Side-chain replacements in a nanobody directed at an FCB group toxin

The target was a toxin from the FCB group.

Target sequence: MASNEYIIDSIKKVARETLPPKSSLLLFGSRARHEEHANSDWDILIILDKPQLTSEDYDYAYPFRVLGWDMNEEINPQVYSKKEWEDYSYTPFHQNVEQDKMVLI

Starting nanobody sequence: QLQLVESGGGLVQAGGSLRLSCTASGRADAMGWFRQGPGKEREFVALITVNRGIKYYADSVKGRFTISRDNAKNTLYLQMNSLKSEDTAVYYCAAEEINQNPRSDFEYWGKGTRVTVSS

Backbone model:
Amino acid sequence: MASNEYIIDSIKKVARETLPPKSSLLLFGSRARHEEHANSDWDILIILDKPQLTSEDYDYAYPFRVLGWDMNEEINPQVYSKKEWEDYSYTPFHQNVEQDKMVLI
Amino acid sequence: QLQLVESGGGLVQAGGSLRLSCTASGRADAMGWFRQGPGKEREFVALITVNRGIKYYADSVKGRFTISRDNAKNTLYLQMNSLKSEDTAVYYCAAEEINQNPRSDFEYWGKGTRVTVSS
């Protein structure tokens, strides 16, 4: 298994190479809380600097899924627009992510 | 439910070429190839996004394999050049429809087509 540091660095590299300018990338879940087991998922949130997603914006998840397949890690990306993420600020999911997050870019 | 049928597998000499096809019964948002060699776990080979046509490859096949799609026929192709014995595997076509939370493996899988590369 690759180290957590190597996997995080690989995720950051993919983000720099593939995401549009002013995008945010967050790690959340057990890996961000340091409560993970060796087989725990890598939960990431991609926030695009735009008011609304198009269907093609979900393609931004695939470089991270491909990275996970190459590394034998389960990487689970979710894609939001900045406005959509802000609009969901009252949800338990949003609050949990914002509480636990580790900002990667 | 999307159905996927692979074809084009066979026996080929090392250094040779082979083209795999996968016909889909309907539209998907991403399609790809995975393979499982003898005694190995299933591994990623290549993926194409259907709307933008963005292509991704495993490091082990870059420069040798080319993924492509014929949108009119809903058919996915994998052109395999410079084949090596390590490419011996059952090759699976896979597909999914993109949704807001794509947290699982691909939803739809073919039964696979066998490729054997002899030295």

All structures and effects on binding described here came from computational prediction, not laboratory measurement.

1. The starting nanobody served as the first template and received L47→N/P102→A/R103→K. L47 had rested against target Y62 and W69, while the other two only grazed the toxin. For predicted binding, the combination was very harmful. No reliable complex emerged, so the loss of hydrophobic contact at position 47 remained only a possible cause.

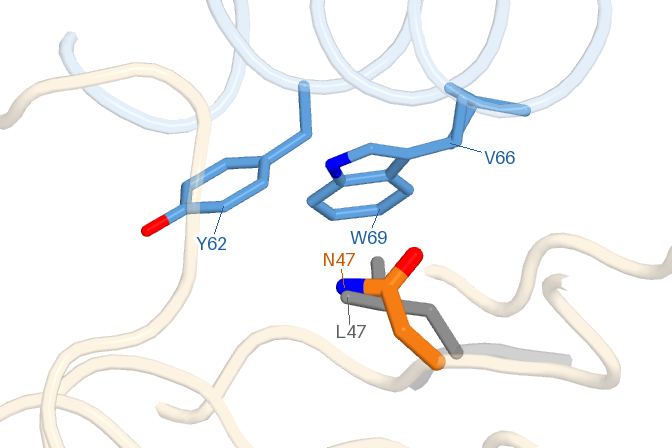
Binder replacement L47→N beside target Y62, V66 and W69, with the old side chain gray, the new one orange and target residues blue. Throughout, dashed lines are the polar contacts of just the one model drawn; the text follows the consensus of the predictions, so the two can differ.

2. R103→F replaced an arginine that brushed target N76. Once it was introduced, the nanobody became a tighter binder in the prediction, and this variant became the template. The F103 backbone hydrogen-bonded to target R65, while binder N101 gained contacts with target Y58 and V79, and binder P102 with target A61. The phenylalanine probably helped by resettling its loop.

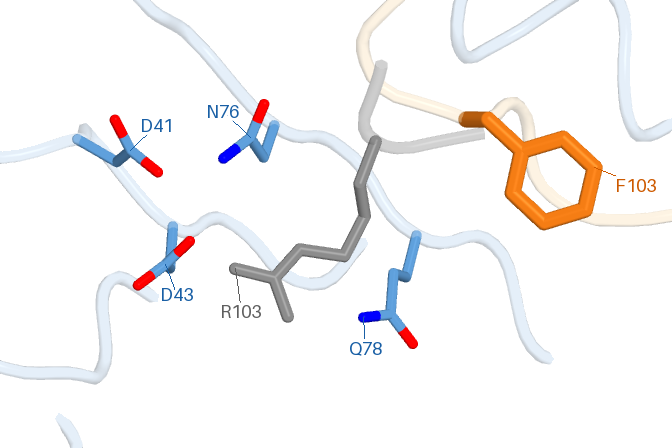
R103→F with target D41, D43, N76 and Q78.

3. A30→V/R52→S/N99→T altered residues that respectively touched target Y62, engaged target D59 and Y60, and grazed target Y58. The predicted binding outlook was negative. S52 hydrogen-bonded to target D59 but no longer reached Y60. Removing a long, positive side chain from an acidic patch may have contributed.

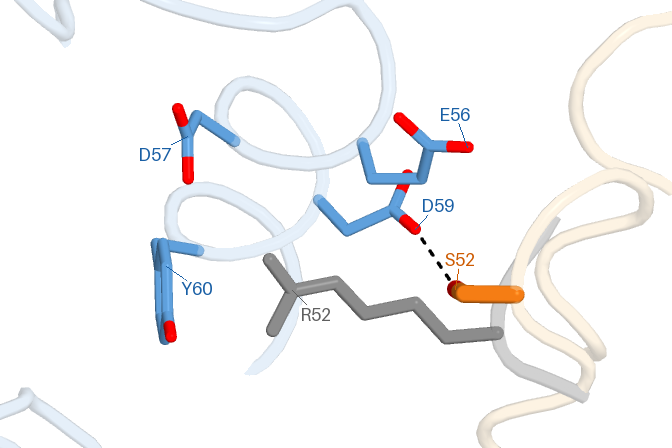
R52→S with target E56, D57, D59 and Y60.

4. Before E96→D/I98→Y/N101→H, E96 had bonded to target Y62 and R65, I98 had lain against target Y58, D59 and Y62, and N101 had met target Y58, Q78 and V79. The variant lost predicted affinity. D96 kept both bonds and Y98 reached target A61 and V79, but H101 had no stable contact and binder P102 left target A61 and R65, suggesting a less well seated loop.

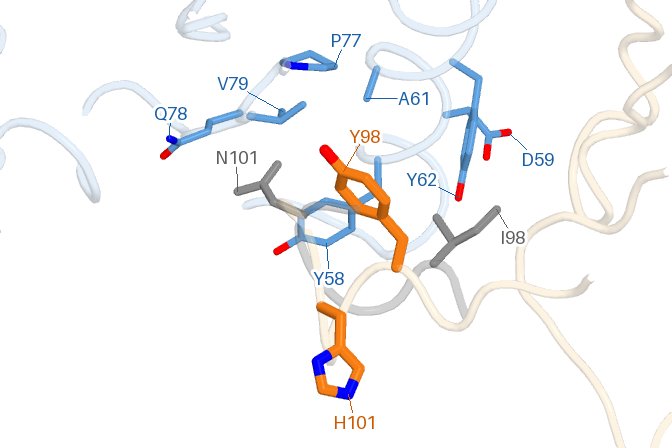
I98→Y/N101→H with target Y58, D59, A61, Y62 and P77 to V79.

5. In L47→I/N51→D/N99→S, the outgoing residues had touched target Y62, E56 and, faintly, Y58, respectively. The variant was predicted to bind far worse. I47 added target W69 and D51 hydrogen-bonded to target S55, yet binder P102 and F103 lost their hold on target R65. Altered branching at 47 or a negative charge near target E56 could have been responsible.

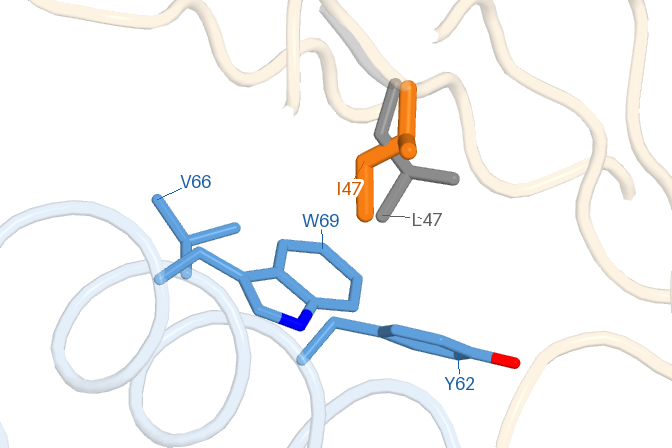
L47→I with target Y62, V66 and W69.

6. N51→I/E97→D/I98→V changed residues lying, in turn, against target E56, marginally against Y62, and across Y58, D59 and Y62. For modelled binding, the set was harmful. I51 retained its contact, D97 had no lasting one, and V98 lost target D59, perhaps because valine filled less of the space along that helix.

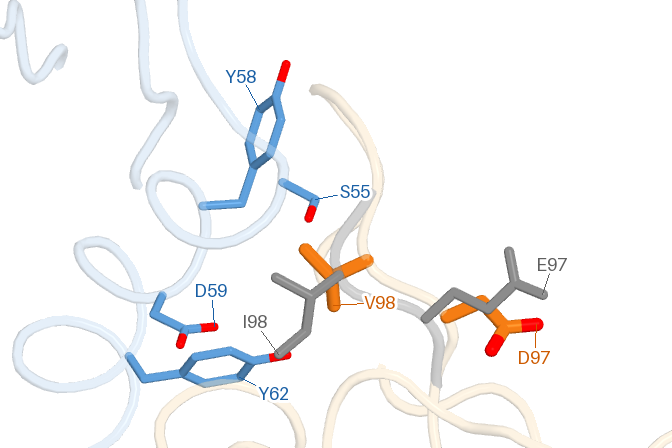
I98→V/E97→D with target S55, Y58, D59 and Y62.

7. N99→S/Q100→G/N101→R replaced two residues that skimmed target Y58 and one that engaged target Y58, Q78 and the V79 backbone. With these in place, predicted binding became weaker. R101 formed a salt bridge with target E84, but binder P102 and F103 released target R65, and binder D105 approached the like-charged target E74. Glycine's flexibility or arginine's bulk may have disturbed the loop.

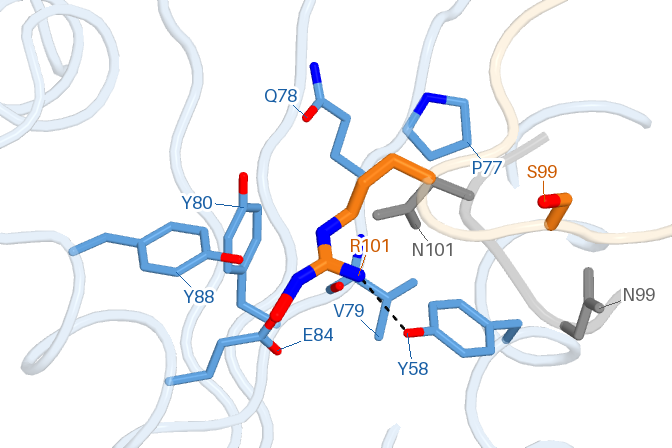
N101→R/N99→S with target Y58, P77 to Y80, E84 and Y88.

8. E96→L exchanged the glutamate that hydrogen-bonded to target Y62 and formed a salt bridge with target R65. The computed outlook was unfavorable. L96 lay against target Y62 and W69, and binder D105 paired with R65 instead. Hydrophobic contact apparently did not make up for the carboxylate's two polar bonds.

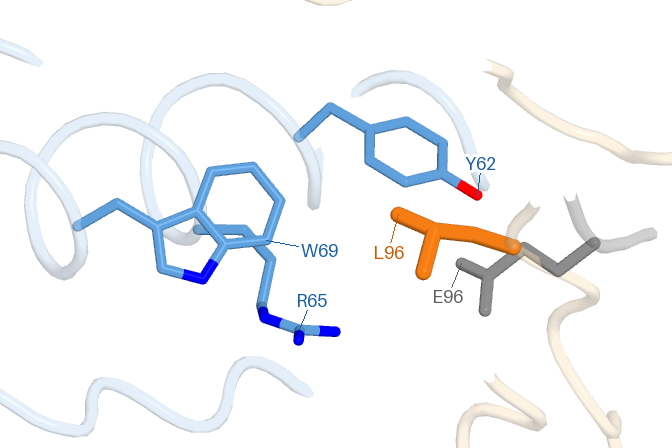
E96→L with target Y62, R65 and W69.

9. Before T49→P/N99→L/F106→H, T49 had touched target Y62 and hydrogen-bonded to target D59, N99 had grazed target Y58, and F106 had leaned on target W69. The variant lost affinity in the model. The binder shifted, P49 lacked the hydrogen bond, and neither L99 nor H106 held the target. Proline's backbone constraint and the lost aromatic contact were both plausible causes.

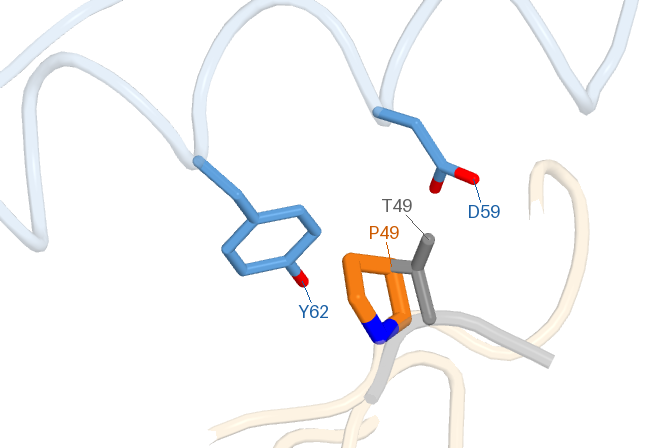
T49→P with target D59 and Y62.

10. L47→F enlarged a residue that rested on target Y62. The variant was expected to bind far worse. F47 kept that contact and added target W69, so the contacts did not explain the result. Together with the asparagine and isoleucine variants, it suggested a need for leucine's particular shape.

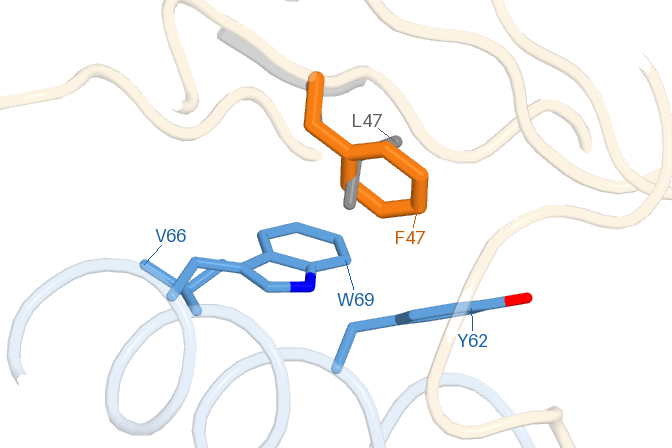
L47→F with target Y62, V66 and W69.

11. In T49→L/I98→Y/N101→H, T49 and I98 had both touched target D59 and Y62, I98 and N101 had shared target Y58, and N101 had also met target Q78 and V79. For predicted binding, the combination was beneficial, and it joined R103→F in the template. L49 preserved the packing, Y98 covered target S55, Y58 and Y62 while hydrogen-bonding to target D59, and H101 merely brushed target Q78. Binder R52 gained a salt bridge with target D59. Since I98→Y/N101→H had fared worse alongside E96→D, its value seemed to depend on the accompanying residues.

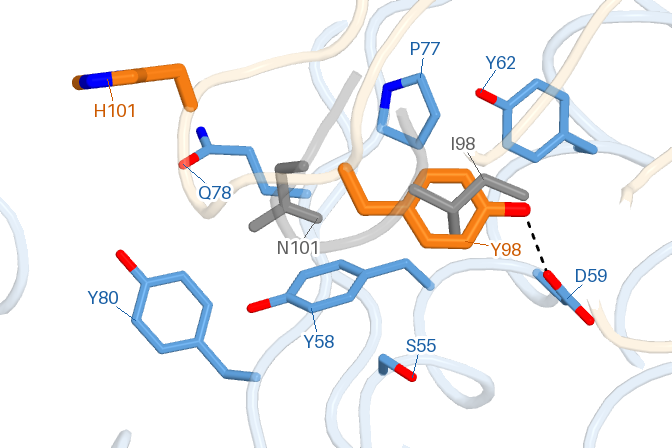
I98→Y/N101→H with target S55, Y58, D59, Y62, P77, Q78 and Y80.

12. N51→K/E96→L/P102→T replaced the glutamate bonded to target Y62 and R65, along with two residues in marginal contact. Once these were introduced, the nanobody became a weaker binder in the model. K51 bonded to target S55 and E56, but L96 only lay against target Y62. Loss of the glutamate's bonds probably outweighed the gains, although this variant did not isolate it.

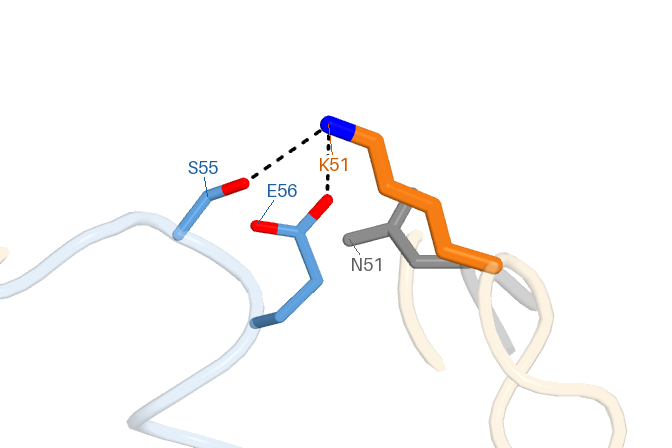
N51→K with target S55 and E56.

13. K55→T altered a residue with no persistent target contact. The predicted outlook was neutral, and the template was retained. T55 also stayed clear of the toxin, consistent with a position outside the interface.

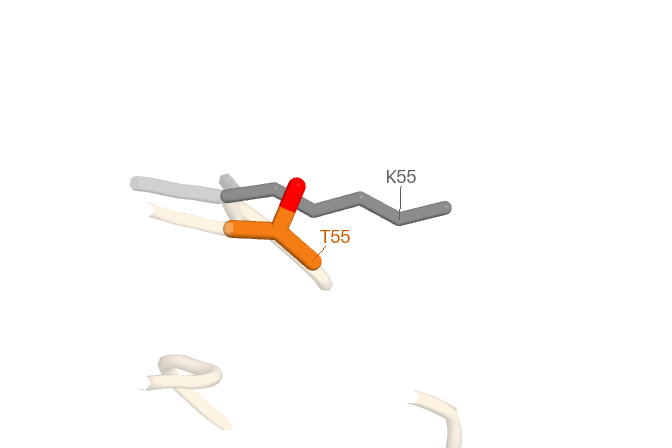
K55→T, with no target residue near enough to draw.

14. E96→L was made alone on the updated template, where the glutamate still bonded to target Y62 and R65. The variant lost predicted affinity. L96 touched target Y62 and binder D105 again paired with target R65, which suggested that a salt bridge from elsewhere in the loop was an inadequate substitute.

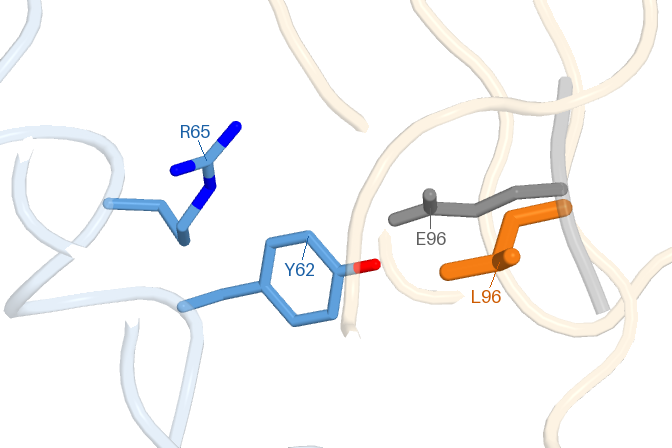
E96→L with target Y62 and R65.

15. L49→F/Y98→D/F103→W changed two residues seated on target D59 and Y62 and one that now only skimmed target R65 and N76. The variant bound far worse, according to the prediction. It could not be placed reliably, leaving crowding by larger rings and repulsion between binder D98 and target D59 as conjectures.

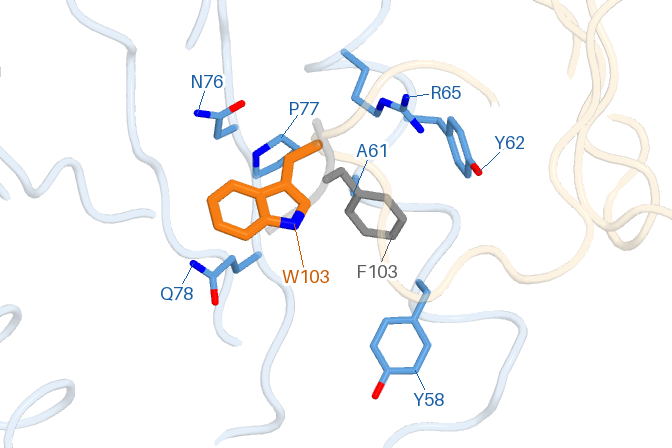
F103→W with target Y58, A61, Y62, R65 and N76 to Q78.

16. F106→H replaced a ring lying against target R65 and W69. For computed binding, it was harmful. As in variant 9, H106 made no stable contact and the binder shifted. The smaller, more polar ring was presumably a poorer partner for the target's tryptophan.

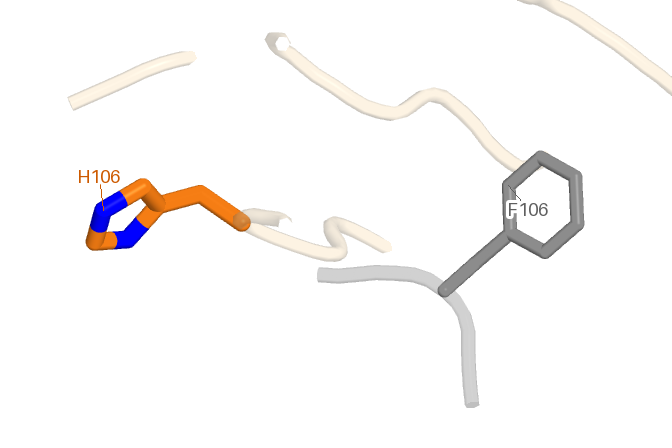
F106→H, with the old binder overlaid on the new pose and no target residue near enough to draw.

17. Before L49→G/R52→L/Y56→N, L49 had touched target D59 and Y62, R52 had engaged target E56 and D59, and Y56 had covered target P63 and V66. With these replacements, predicted binding became much weaker. No dependable complex was obtained, possibly because two packing side chains and a salt bridge were removed together.

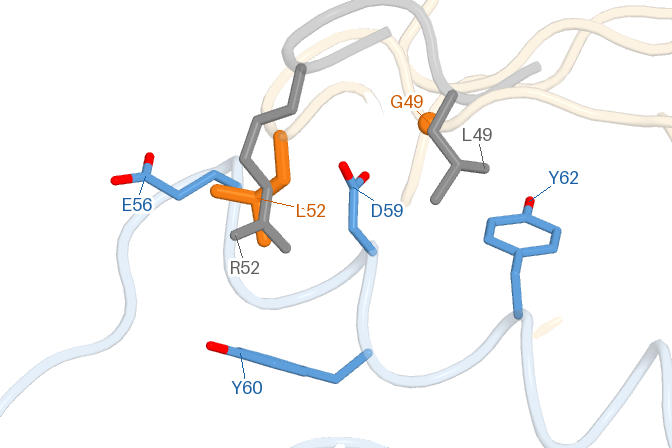
R52→L/L49→G with target E56, D59, Y60 and Y62.

The best design was variant 11, carrying T49→L/I98→Y/N101→H/R103→F. It was predicted to bind far better than the starting nanobody, with moderate confidence in the modelled interface.

Final sequence: QLQLVESGGGLVQAGGSLRLSCTASGRADAMGWFRQGPGKEREFVALILVNRGIKYYADSVKGRFTISRDNAKNTLYLQMNSLKSEDTAVYYCAAEEYNQHPFSDFEYWGKGTRVTVSS

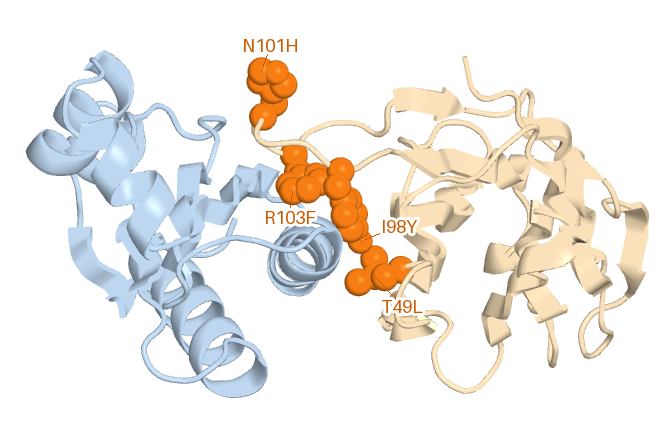
The final complex, with the target pale blue, the binder pale orange and side chains that differ from the start as orange spheres.

Overall, the predictions favored a binder that covered the target's helical face from S55 to W69 with hydrophobic and aromatic side chains. Binder A30, L47, L49 and Y98 surrounded target Y62, binder F34, F44 and F106 met target W69, and binder Y56 covered target P63 and V66. Polar bonds complemented this packing: binder E96 held target Y62 and R65, binder R52 and Y98 held target D59, and binder Q100 held target Y58 and E84.

Single replacements gave the clearest predicted preferences in the binder: leucine over phenylalanine at 47, glutamate over leucine at 96, phenylalanine over arginine at 103, and phenylalanine over histidine at 106. Support for leucine at 49, arginine at 52 and tyrosine at 56 and 98 came only from combined replacements, as did the case against acidic residues at 51 and 98, near target E56 and D59. The predictions also discouraged adding a new salt bridge at the expense of the existing contacts around target R65.